# Antibody substitutions against a DUF4115 domain

The target was a DUF4115 domain-containing protein from Burkholderiaceae.

Target sequence: RAGVSAAAPAQPASVAVAAGQSMVELKVKQDSWFSVRDKSGKELFSGLVRGGEAKQVAGDGPFKVTIGNKAGLDTVAFDGKPVDPAKYSAARGNVARFTLP

Starting antibody Fv, numbered sequentially along each chain: VH: QVQLQESGPGLVKPSETLSLTCTVSGYSISPRYFYGWIRQPPGKGLEWIGSILGFELDEYNPSLKTRVTISVDTSKNQFSLKLSSVTAADTAVYYCAREGEDDDDDDDTFIWAFAIWGQGTMVTVSS VL: QSALTQPPSASGSPGQSVTISCTGTSSDILDGYEVSWYQQHPGKAPKLMIYEDSKRPSGVPDRFSGSKSGNTASLTVSGLQAEDEADYYCSSGTDEQPEVFGGGTKLTVL

Predicted complex (target, then binder):
Amino acid sequence: RAGVSAAAPAQPASVAVAAGQSMVELKVKQDSWFSVRDKSGKELFSGLVRGGEAKQVAGDGPFKVTIGNKAGLDTVAFDGKPVDPAKYSAARGNVARFTLP
Amino acid sequence: QVQLQESGPGLVKPSETLSLTCTVSGYSISPRYFYGWIRQPPGKGLEWIGSILGFELDEYNPSLKTRVTISVDTSKNQFSLKLSSVTAADTAVYYCAREGEDDDDDDDTFIWAFAIWGQGTMVTVSS
Amino acid sequence: QSALTQPPSASGSPGQSVTISCTGTSSDILDGYEVSWYQQHPGKAPKLMIYEDSKRPSGVPDRFSGSKSGNTASLTVSGLQAEDEADYYCSSGTDEQPEVFGGGTKLTVL
């Protein structure tokens, strides 16, 4: 067998979308808190997303989504398509909560 | 059933720091809820002090912002209020509260308001 | 109480209906944000009665109703009962903070 190749560090498995699953992506201009729960209420992700970065979360939709610091929001996408802003216009203050799709 | 209970000293001297803790029971404290502190001076109305979401995103009443810190201790299932440099004007009943009642399978019903309240604790600022 | 204005008092007799108003001090406040209403009996913590302008949490009877038109929200208590005597607070978010309370309305049952 060929000798040991130089093992690159395992790339982070940051985004793995299984067949039949959906993905939500949050892009932010300012630090914003992001929470995604699946249809069973399981927390798929919760944490701060740094301004200028994006976070992708895959799972079994529909998703319950919370975004803190809504003013820092750039875009929300579901399965690669931008979410209609009307979905989060009923937010309270600087926090948005909505369901996707 | 989720319950909230405030605890802390009932008497605080002027210029010191008021420090209160809200103990959450019946439920593990969760980053998806807005946890807040509200106060009410005797005979007066409710005043929102501040809230914290995701254990990291804290927001404060602009009139109190320079003196207030809210923090969470998940290992004790608690969140806390510190209000520095108190005066007699800070004498009030202090409430902790959480938004949302219960999680519901109905996607279009989430309560965006403080549905769960502690019983309140009176704090007097006096020499 | 700069952002939300309520009358300081309201009254009605048993069985009547009473409406308590809540008006934003700027015309955009209540158009853009959802209003909640809280009931507070003396010595007790506030209780959420209405959220999202007109929705009731479980356990709140339907004689409590909320509405919003333009920059004014209203809480209506129909079939007034002695136990409805309490202070009532509206609340809403703003662009600056997630929670602002009105000054409160003392409802008296005559």

All structures and binding outcomes here were computed, and none was measured.

## Round 1: heavy-chain Leu57Phe + Asp108Phe

Leu57 (CDR-H2) and Asp108 (CDR-H3) had no assignable contacts, since the starting antibody could not be placed reliably. The pair greatly helped predicted binding and became the working design. Phe57 lay against target Gly68 and Asn69, and Phe108 against target Arg37, Lys39, Gly41 and Lys64. Flat rings can cover exposed backbone and long side-chain stems, so either may have anchored the pose.

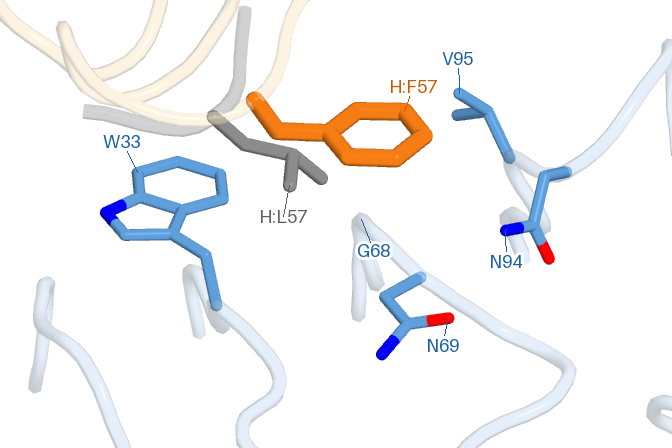
Heavy-chain Leu57Phe near target Trp33, Gly68 and Asn69, with the old side chain gray, the new orange and the target blue. These views use one predicted model apiece and draw its polar contacts as dashes; a bond that most other predictions lack is treated as absent in the text.

## Round 2: heavy-chain Glu101Lys

Glu101 in CDR-H3 formed a salt bridge with target Arg37. The variant roughly kept the working design's predicted strength and was set aside. Lys101 found no lasting partner, but a new bridge from light-chain Glu99 to target Arg92 may have compensated.

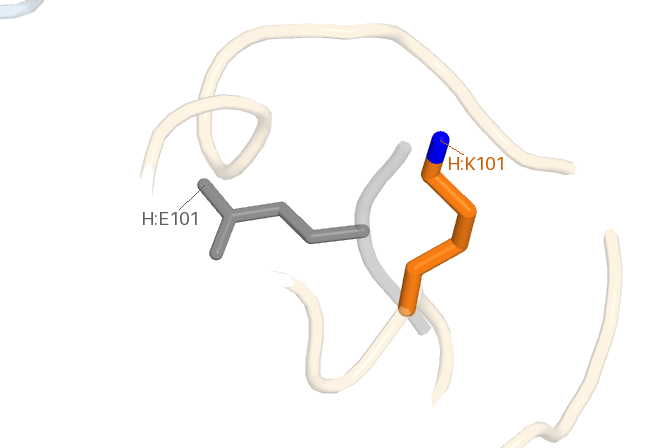
Heavy-chain Glu101Lys, with the old binder overlaid on the new pose and no target residue within drawing range.

## Round 3: heavy-chain Tyr33His + Phe110Leu

Tyr33 (CDR-H1) had no stable contact, while Phe110 (CDR-H3) rested on target Lys64, Val65, Arg97 and Phe98. In the model this was a wash, and neither was kept. His33 stayed free and Leu110 held only target Arg97, a loss perhaps offset by light-chain Glu99 again bridging to target Arg92.

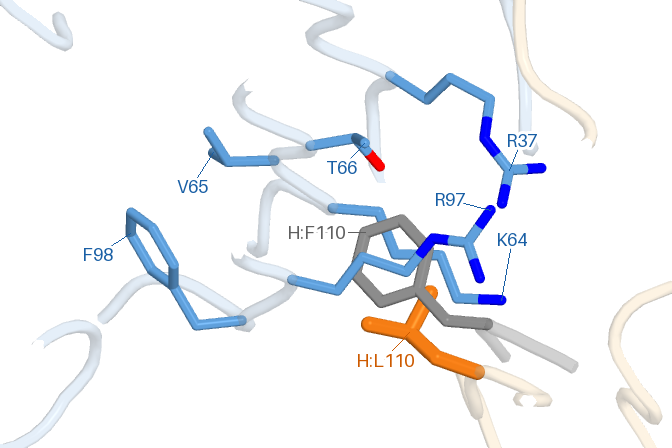
Heavy-chain Phe110Leu beside target Lys64, Val65, Arg97 and Phe98.

## Round 4: heavy-chain Gly54Arg + light-chain Tyr33Ala + Gly93Pro

Heavy-chain Gly54 grazed target Trp33. Light-chain Tyr33 hydrogen-bonded to target Ala91's backbone and leaned on target Arg92, which light-chain Gly93 brushed. Predicted affinity fell sharply, and the set was dropped. Arg54 reached target Trp33, but both light-chain positions disengaged and the pose moved. Losing the tyrosine or either flexible glycine could have been responsible.

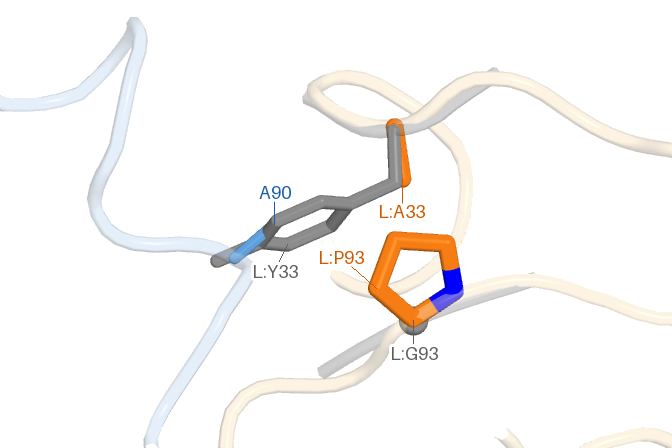
Light-chain Tyr33Ala + Gly93Pro near target Ala90, with the old binder overlaid on the new pose.

## Round 5: heavy-chain Pro31Gln + Phe57Val + Phe108Arg

Pro31 in CDR-H1 touched target Trp33, and the phenylalanines held their round 1 contacts. The trio hurt predicted binding and was discarded. Gln31 added a hydrogen bond to target Ser46, Val57 touched target Trp33 and Gly68, and Arg108 only skimmed target Lys64. A positive charge plausibly suited that basic patch poorly, though it was not tested alone.

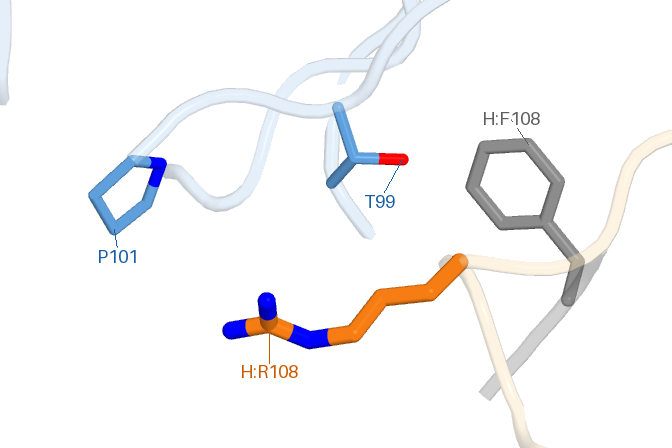
Heavy-chain Phe108Arg with target Thr99 and Pro101, the old binder overlaid on the new pose.

## Round 6: heavy-chain Asp58Thr

Asp58 in CDR-H2 had no persistent target contact. The variant gained predicted strength and became the working design. Thr58 made no lasting contact either, and two contacts to target Gly93 disappeared, so the contacts did not explain the gain.

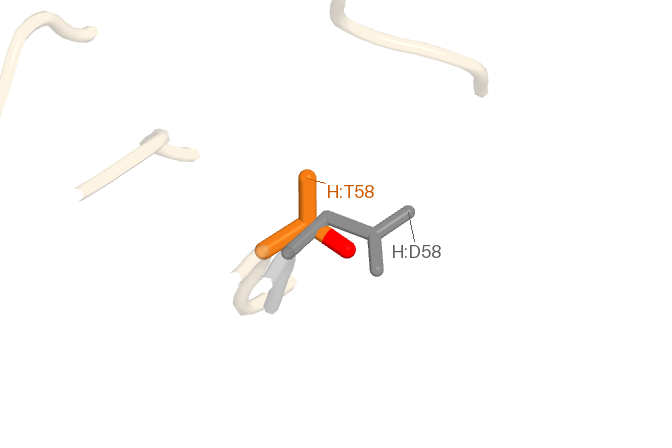
Heavy-chain Asp58Thr, with no target residue near enough to draw.

## Round 7: heavy-chain Arg32Asp + Phe34Leu + Trp112Glu

In CDR-H1, Arg32 pressed against the like-charged target Arg37, and Phe34 touched target Val95 and Arg97. Trp112 in CDR-H3 covered target Arg92, Val95 and Arg97. The model showed an upgrade, and all three were carried forward.

In a shifted pose, Asp32 formed a salt bridge with target Arg37 and a backbone hydrogen bond to target Arg97. Glu112 bridged to target Arg97, and Leu34 met target Arg92. Trading repulsion for attraction on an arginine-rich surface probably helped, although the individual contributions were unresolved.

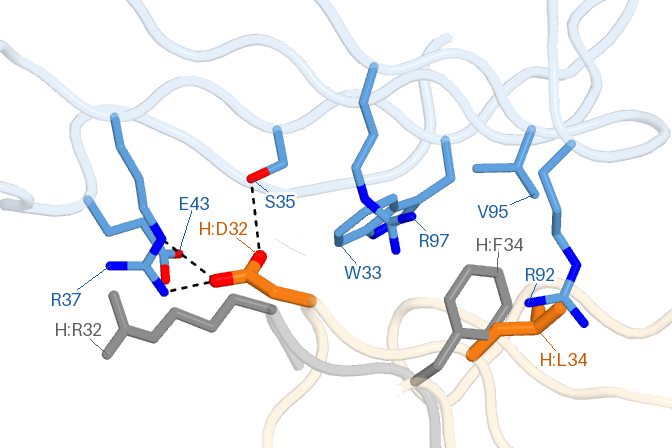
Heavy-chain Arg32Asp + Phe34Leu among target Arg37, Arg92, Val95 and Arg97.

## Round 8: heavy-chain Leu53Pro

Leu53 in CDR-H2 sat against target Trp33 and Val95. Predicted affinity dropped steeply, so leucine stayed. Pro53 retained only target Val95, and the pose shifted, costing contacts to target Arg92. Proline is shorter and restricts the backbone, so it probably both reduced hydrophobic packing and distorted the loop.

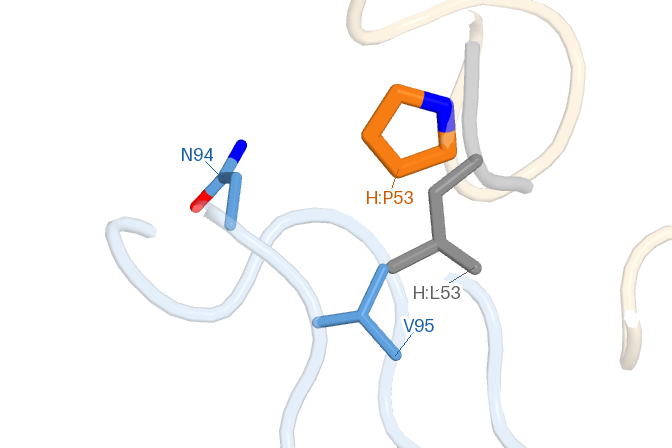
Heavy-chain Leu53Pro near target Asn94 and Val95, with the old binder overlaid on the new pose.

## Round 9: heavy-chain Ser30Gln

Ser30 in CDR-H1 had no regular partner. The substitution neither helped nor hurt predicted binding appreciably and was left out. Gln30 just reached target Arg37 and Glu43, apparently too lightly to matter.

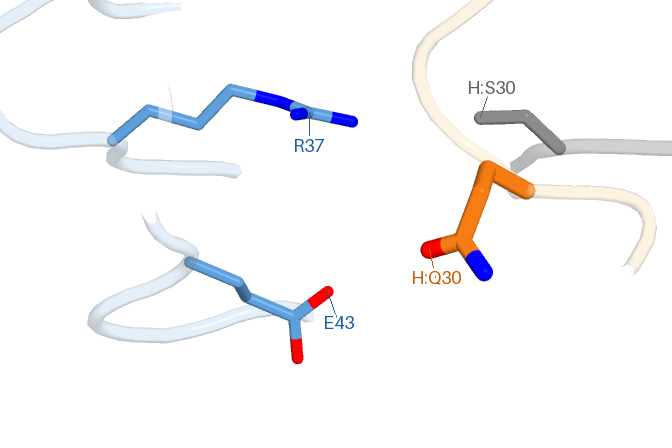
Heavy-chain Ser30Gln beside target Arg37 and Glu43.

## Round 10: heavy-chain Glu99Asp

Glu99 in CDR-H3 lay against target Arg92 and formed salt bridges with both it and target Arg97. The variant lost predicted strength and was rejected. Asp99 bridged only to target Arg97. With the same charge but one methylene fewer, it was probably too short to serve both arginines.

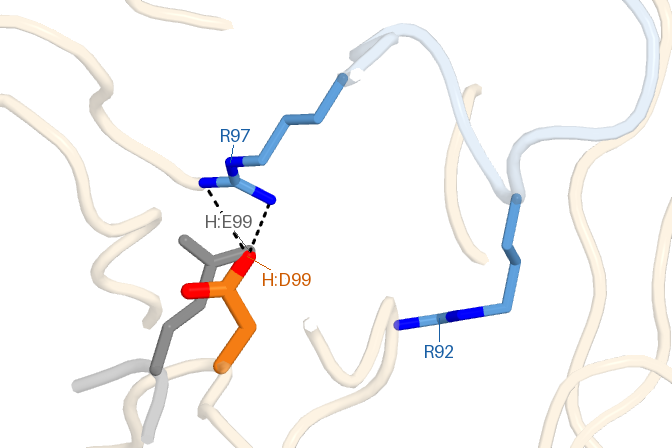
Heavy-chain Glu99Asp with target Arg92 and Arg97.

## Round 11: heavy-chain Glu59His

Glu59 in CDR-H2 packed against target Asn94 and hydrogen-bonded to it. The model indicated a downgrade, so glutamate remained. His59 preserved a hydrogen bond but lost the packing, and heavy-chain Glu99 stopped packing against target Arg92. The ring may have fitted less closely than the flexible acid.

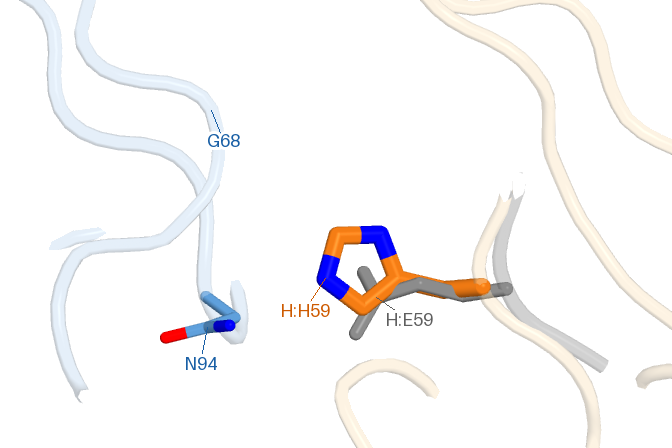
Heavy-chain Glu59His near target Gly68 and Asn94.

## Round 12: light-chain Glu34Ile

Glu34 in CDR-L1 touched target Ala91 and shared a backbone-to-backbone hydrogen bond with it. Predicted affinity was essentially unaltered, and the substitution was not adopted. Ile34 kept both interactions and also touched target Arg92. A bond between backbones needs no particular side chain, which may explain the tolerance.

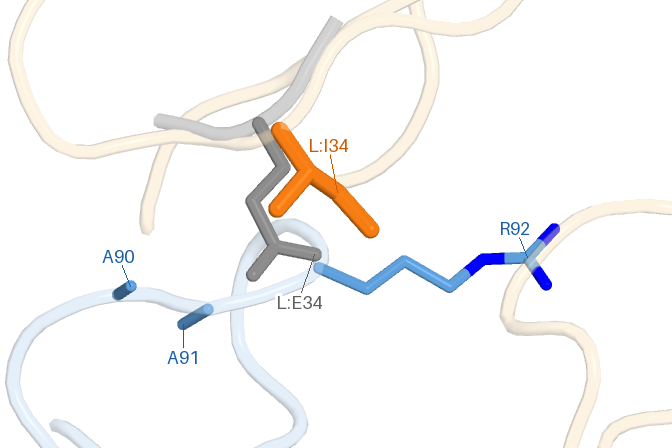
Light-chain Glu34Ile beside target Ala90, Ala91 and Arg92.

## Round 13: heavy-chain Tyr33Phe

Tyr33 now brushed target Arg97. Removing its hydroxyl made little difference to predicted binding, and the working design stood. Phe33 made the same faint contact, suggesting that the hydroxyl contributed little.

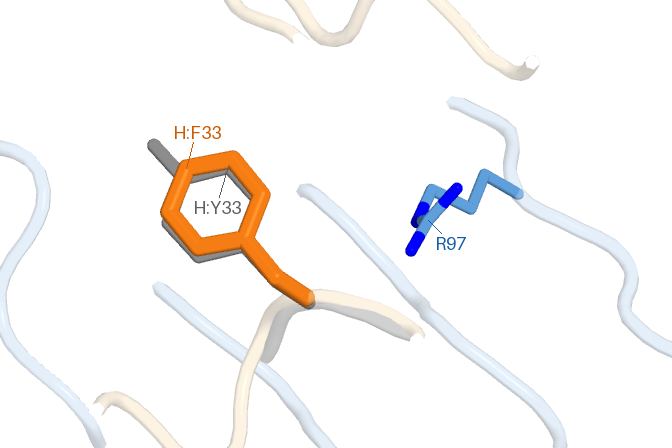
Heavy-chain Tyr33Phe near target Arg97.

## Round 14: heavy-chain Asp32Asn + Asp103Tyr

Asp32 held its salt bridge to target Arg37 and backbone bond to target Arg97, while Asp103 in CDR-H3 had no settled contact. The variant lost predicted strength and was dropped. Tyr103 stayed clear of the target, and Asn32 kept only the backbone bond. The missing salt bridge was a plausible cause, but this pair alone could not establish that.

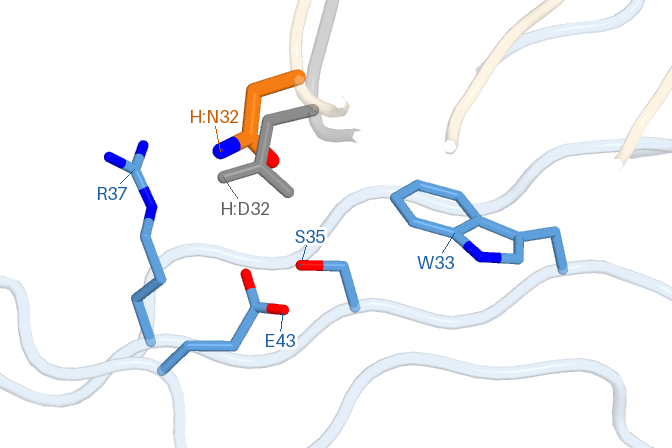
Heavy-chain Asp32Asn near target Trp33, Ser35, Arg37 and Glu43.

## Round 15: heavy-chain Phe110Asn + Phe114Leu

In CDR-H3, Phe110 rested on target Arg97 and Phe114 on target Arg92. The pair was a computed downgrade and was not retained. Both replacements disengaged, and heavy-chain Glu112 lost its bridge to target Arg97. The rings may have supported the arginines or shaped the loop that presented this acid.

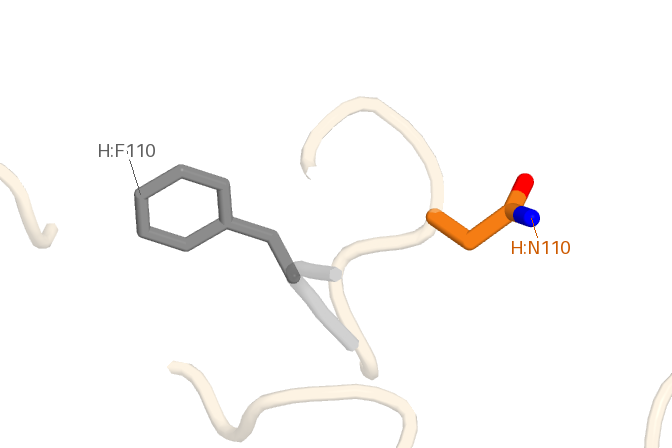
Heavy-chain Phe110Asn, with the old binder overlaid on the new pose and no target residue within drawing range.

## Round 16: heavy-chain Leu34Ser + Phe57Leu + light-chain Pro98Asn

Heavy-chain Leu34 touched target Arg92, and heavy-chain Phe57 touched target Gly68 and Asn69. Light-chain Pro98 skimmed target Gly93 and Asn94. Predicted affinity decreased greatly, and the set was discarded. Ser34 only grazed target Arg97, Leu57 touched target Trp33 and Gly68, and Asn98 remained marginal. Heavy-chain Glu99 and Glu112 also stopped packing against target Arg92, so loosening around that arginine may have contributed.

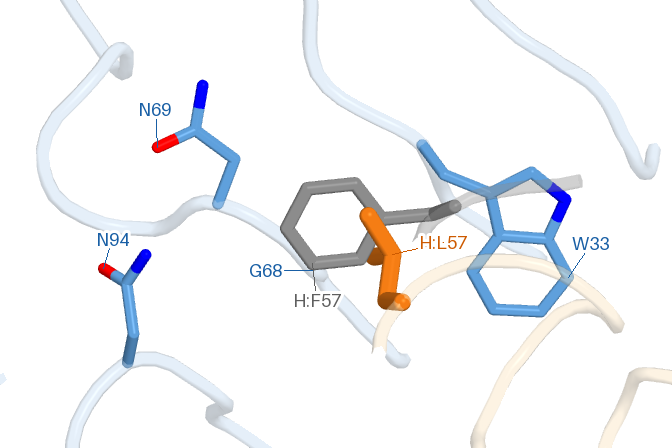
Heavy-chain Phe57Leu among target Trp33, Gly68, Asn69 and Asn94.

## Round 17: heavy-chain Asp103Tyr

Asp103, still without a stable partner, was now replaced alone. This helped predicted binding and was kept. Tyr103 merely brushed target Ser40, too little to explain the gain, though heavy-chain Asp32 and Leu53 gained packing against target Thr66 as some other contacts faded. The result pointed to Asp32Asn as the harmful substitution in round 14.

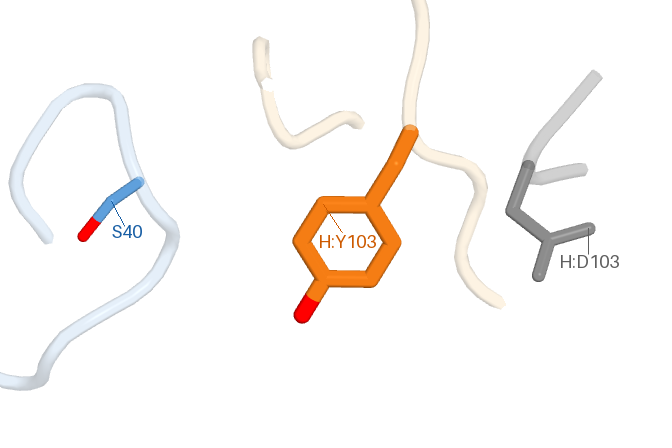
Heavy-chain Asp103Tyr near target Ser40.

## The final design

The best design carried heavy-chain Arg32Asp + Phe34Leu + Leu57Phe + Asp58Thr + Asp103Tyr + Asp108Phe + Trp112Glu, with the light chain unchanged. It had a confidently modelled interface and far better predicted binding than the start.

Final sequence: VH: QVQLQESGPGLVKPSETLSLTCTVSGYSISPDYLYGWIRQPPGKGLEWIGSILGFEFTEYNPSLKTRVTISVDTSKNQFSLKLSSVTAADTAVYYCAREGEDYDDDDFTFIEAFAIWGQGTMVTVSS VL: QSALTQPPSASGSPGQSVTISCTGTSSDILDGYEVSWYQQHPGKAPKLMIYEDSKRPSGVPDRFSGSKSGNTASLTVSGLQAEDEADYYCSSGTDEQPEVFGGGTKLTVL

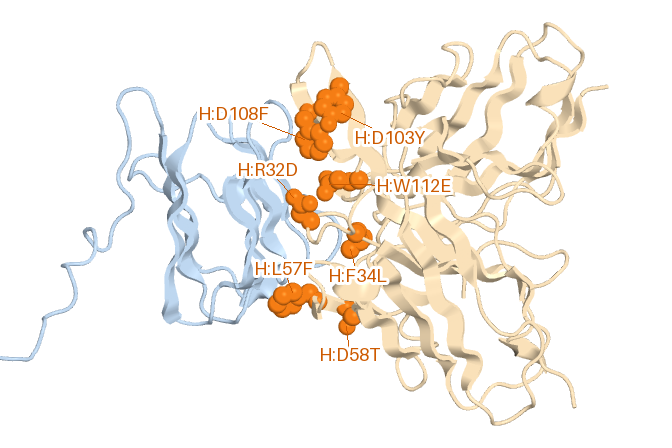
The final complex, with the target pale blue, the binder pale orange and side chains differing from the start as orange spheres.

## What this target wants from a binder

The predictions favored well-placed acids against the target's arginines. Heavy-chain Asp32 paired with target Arg37, heavy-chain Glu99 with target Arg92 and Arg97, and heavy-chain Glu112 with target Arg97. Charge appeared to matter at heavy-chain position 32, and reach at 99. Light-chain Glu99 and heavy-chain Asp107 added bridges to target Arg92 and Lys64, respectively.

They also favored hydrophobic cover. Heavy-chain Pro31, Leu53, Phe55 and Phe57 surrounded target Trp33, while heavy-chain Phe108 and Phe110 lay against target Arg37, with Phe110 also on target Arg97. The evidence for these rings came from contacts and combined substitutions, so their individual worth remained uncertain. Heavy-chain Glu59 suited the target's Gly93–Asn94 loop, while Thr58 and Tyr103 were preferred over aspartates in the heavy chain despite little direct contact.

In the heavy chain, the predictions argued against proline at 53, histidine at 59 and a shorter or neutralized acid at 99 or 32, respectively. More tentatively, they disfavored positive side chains at 32 and 108, and stripping away the packing around target Arg92 and Arg97.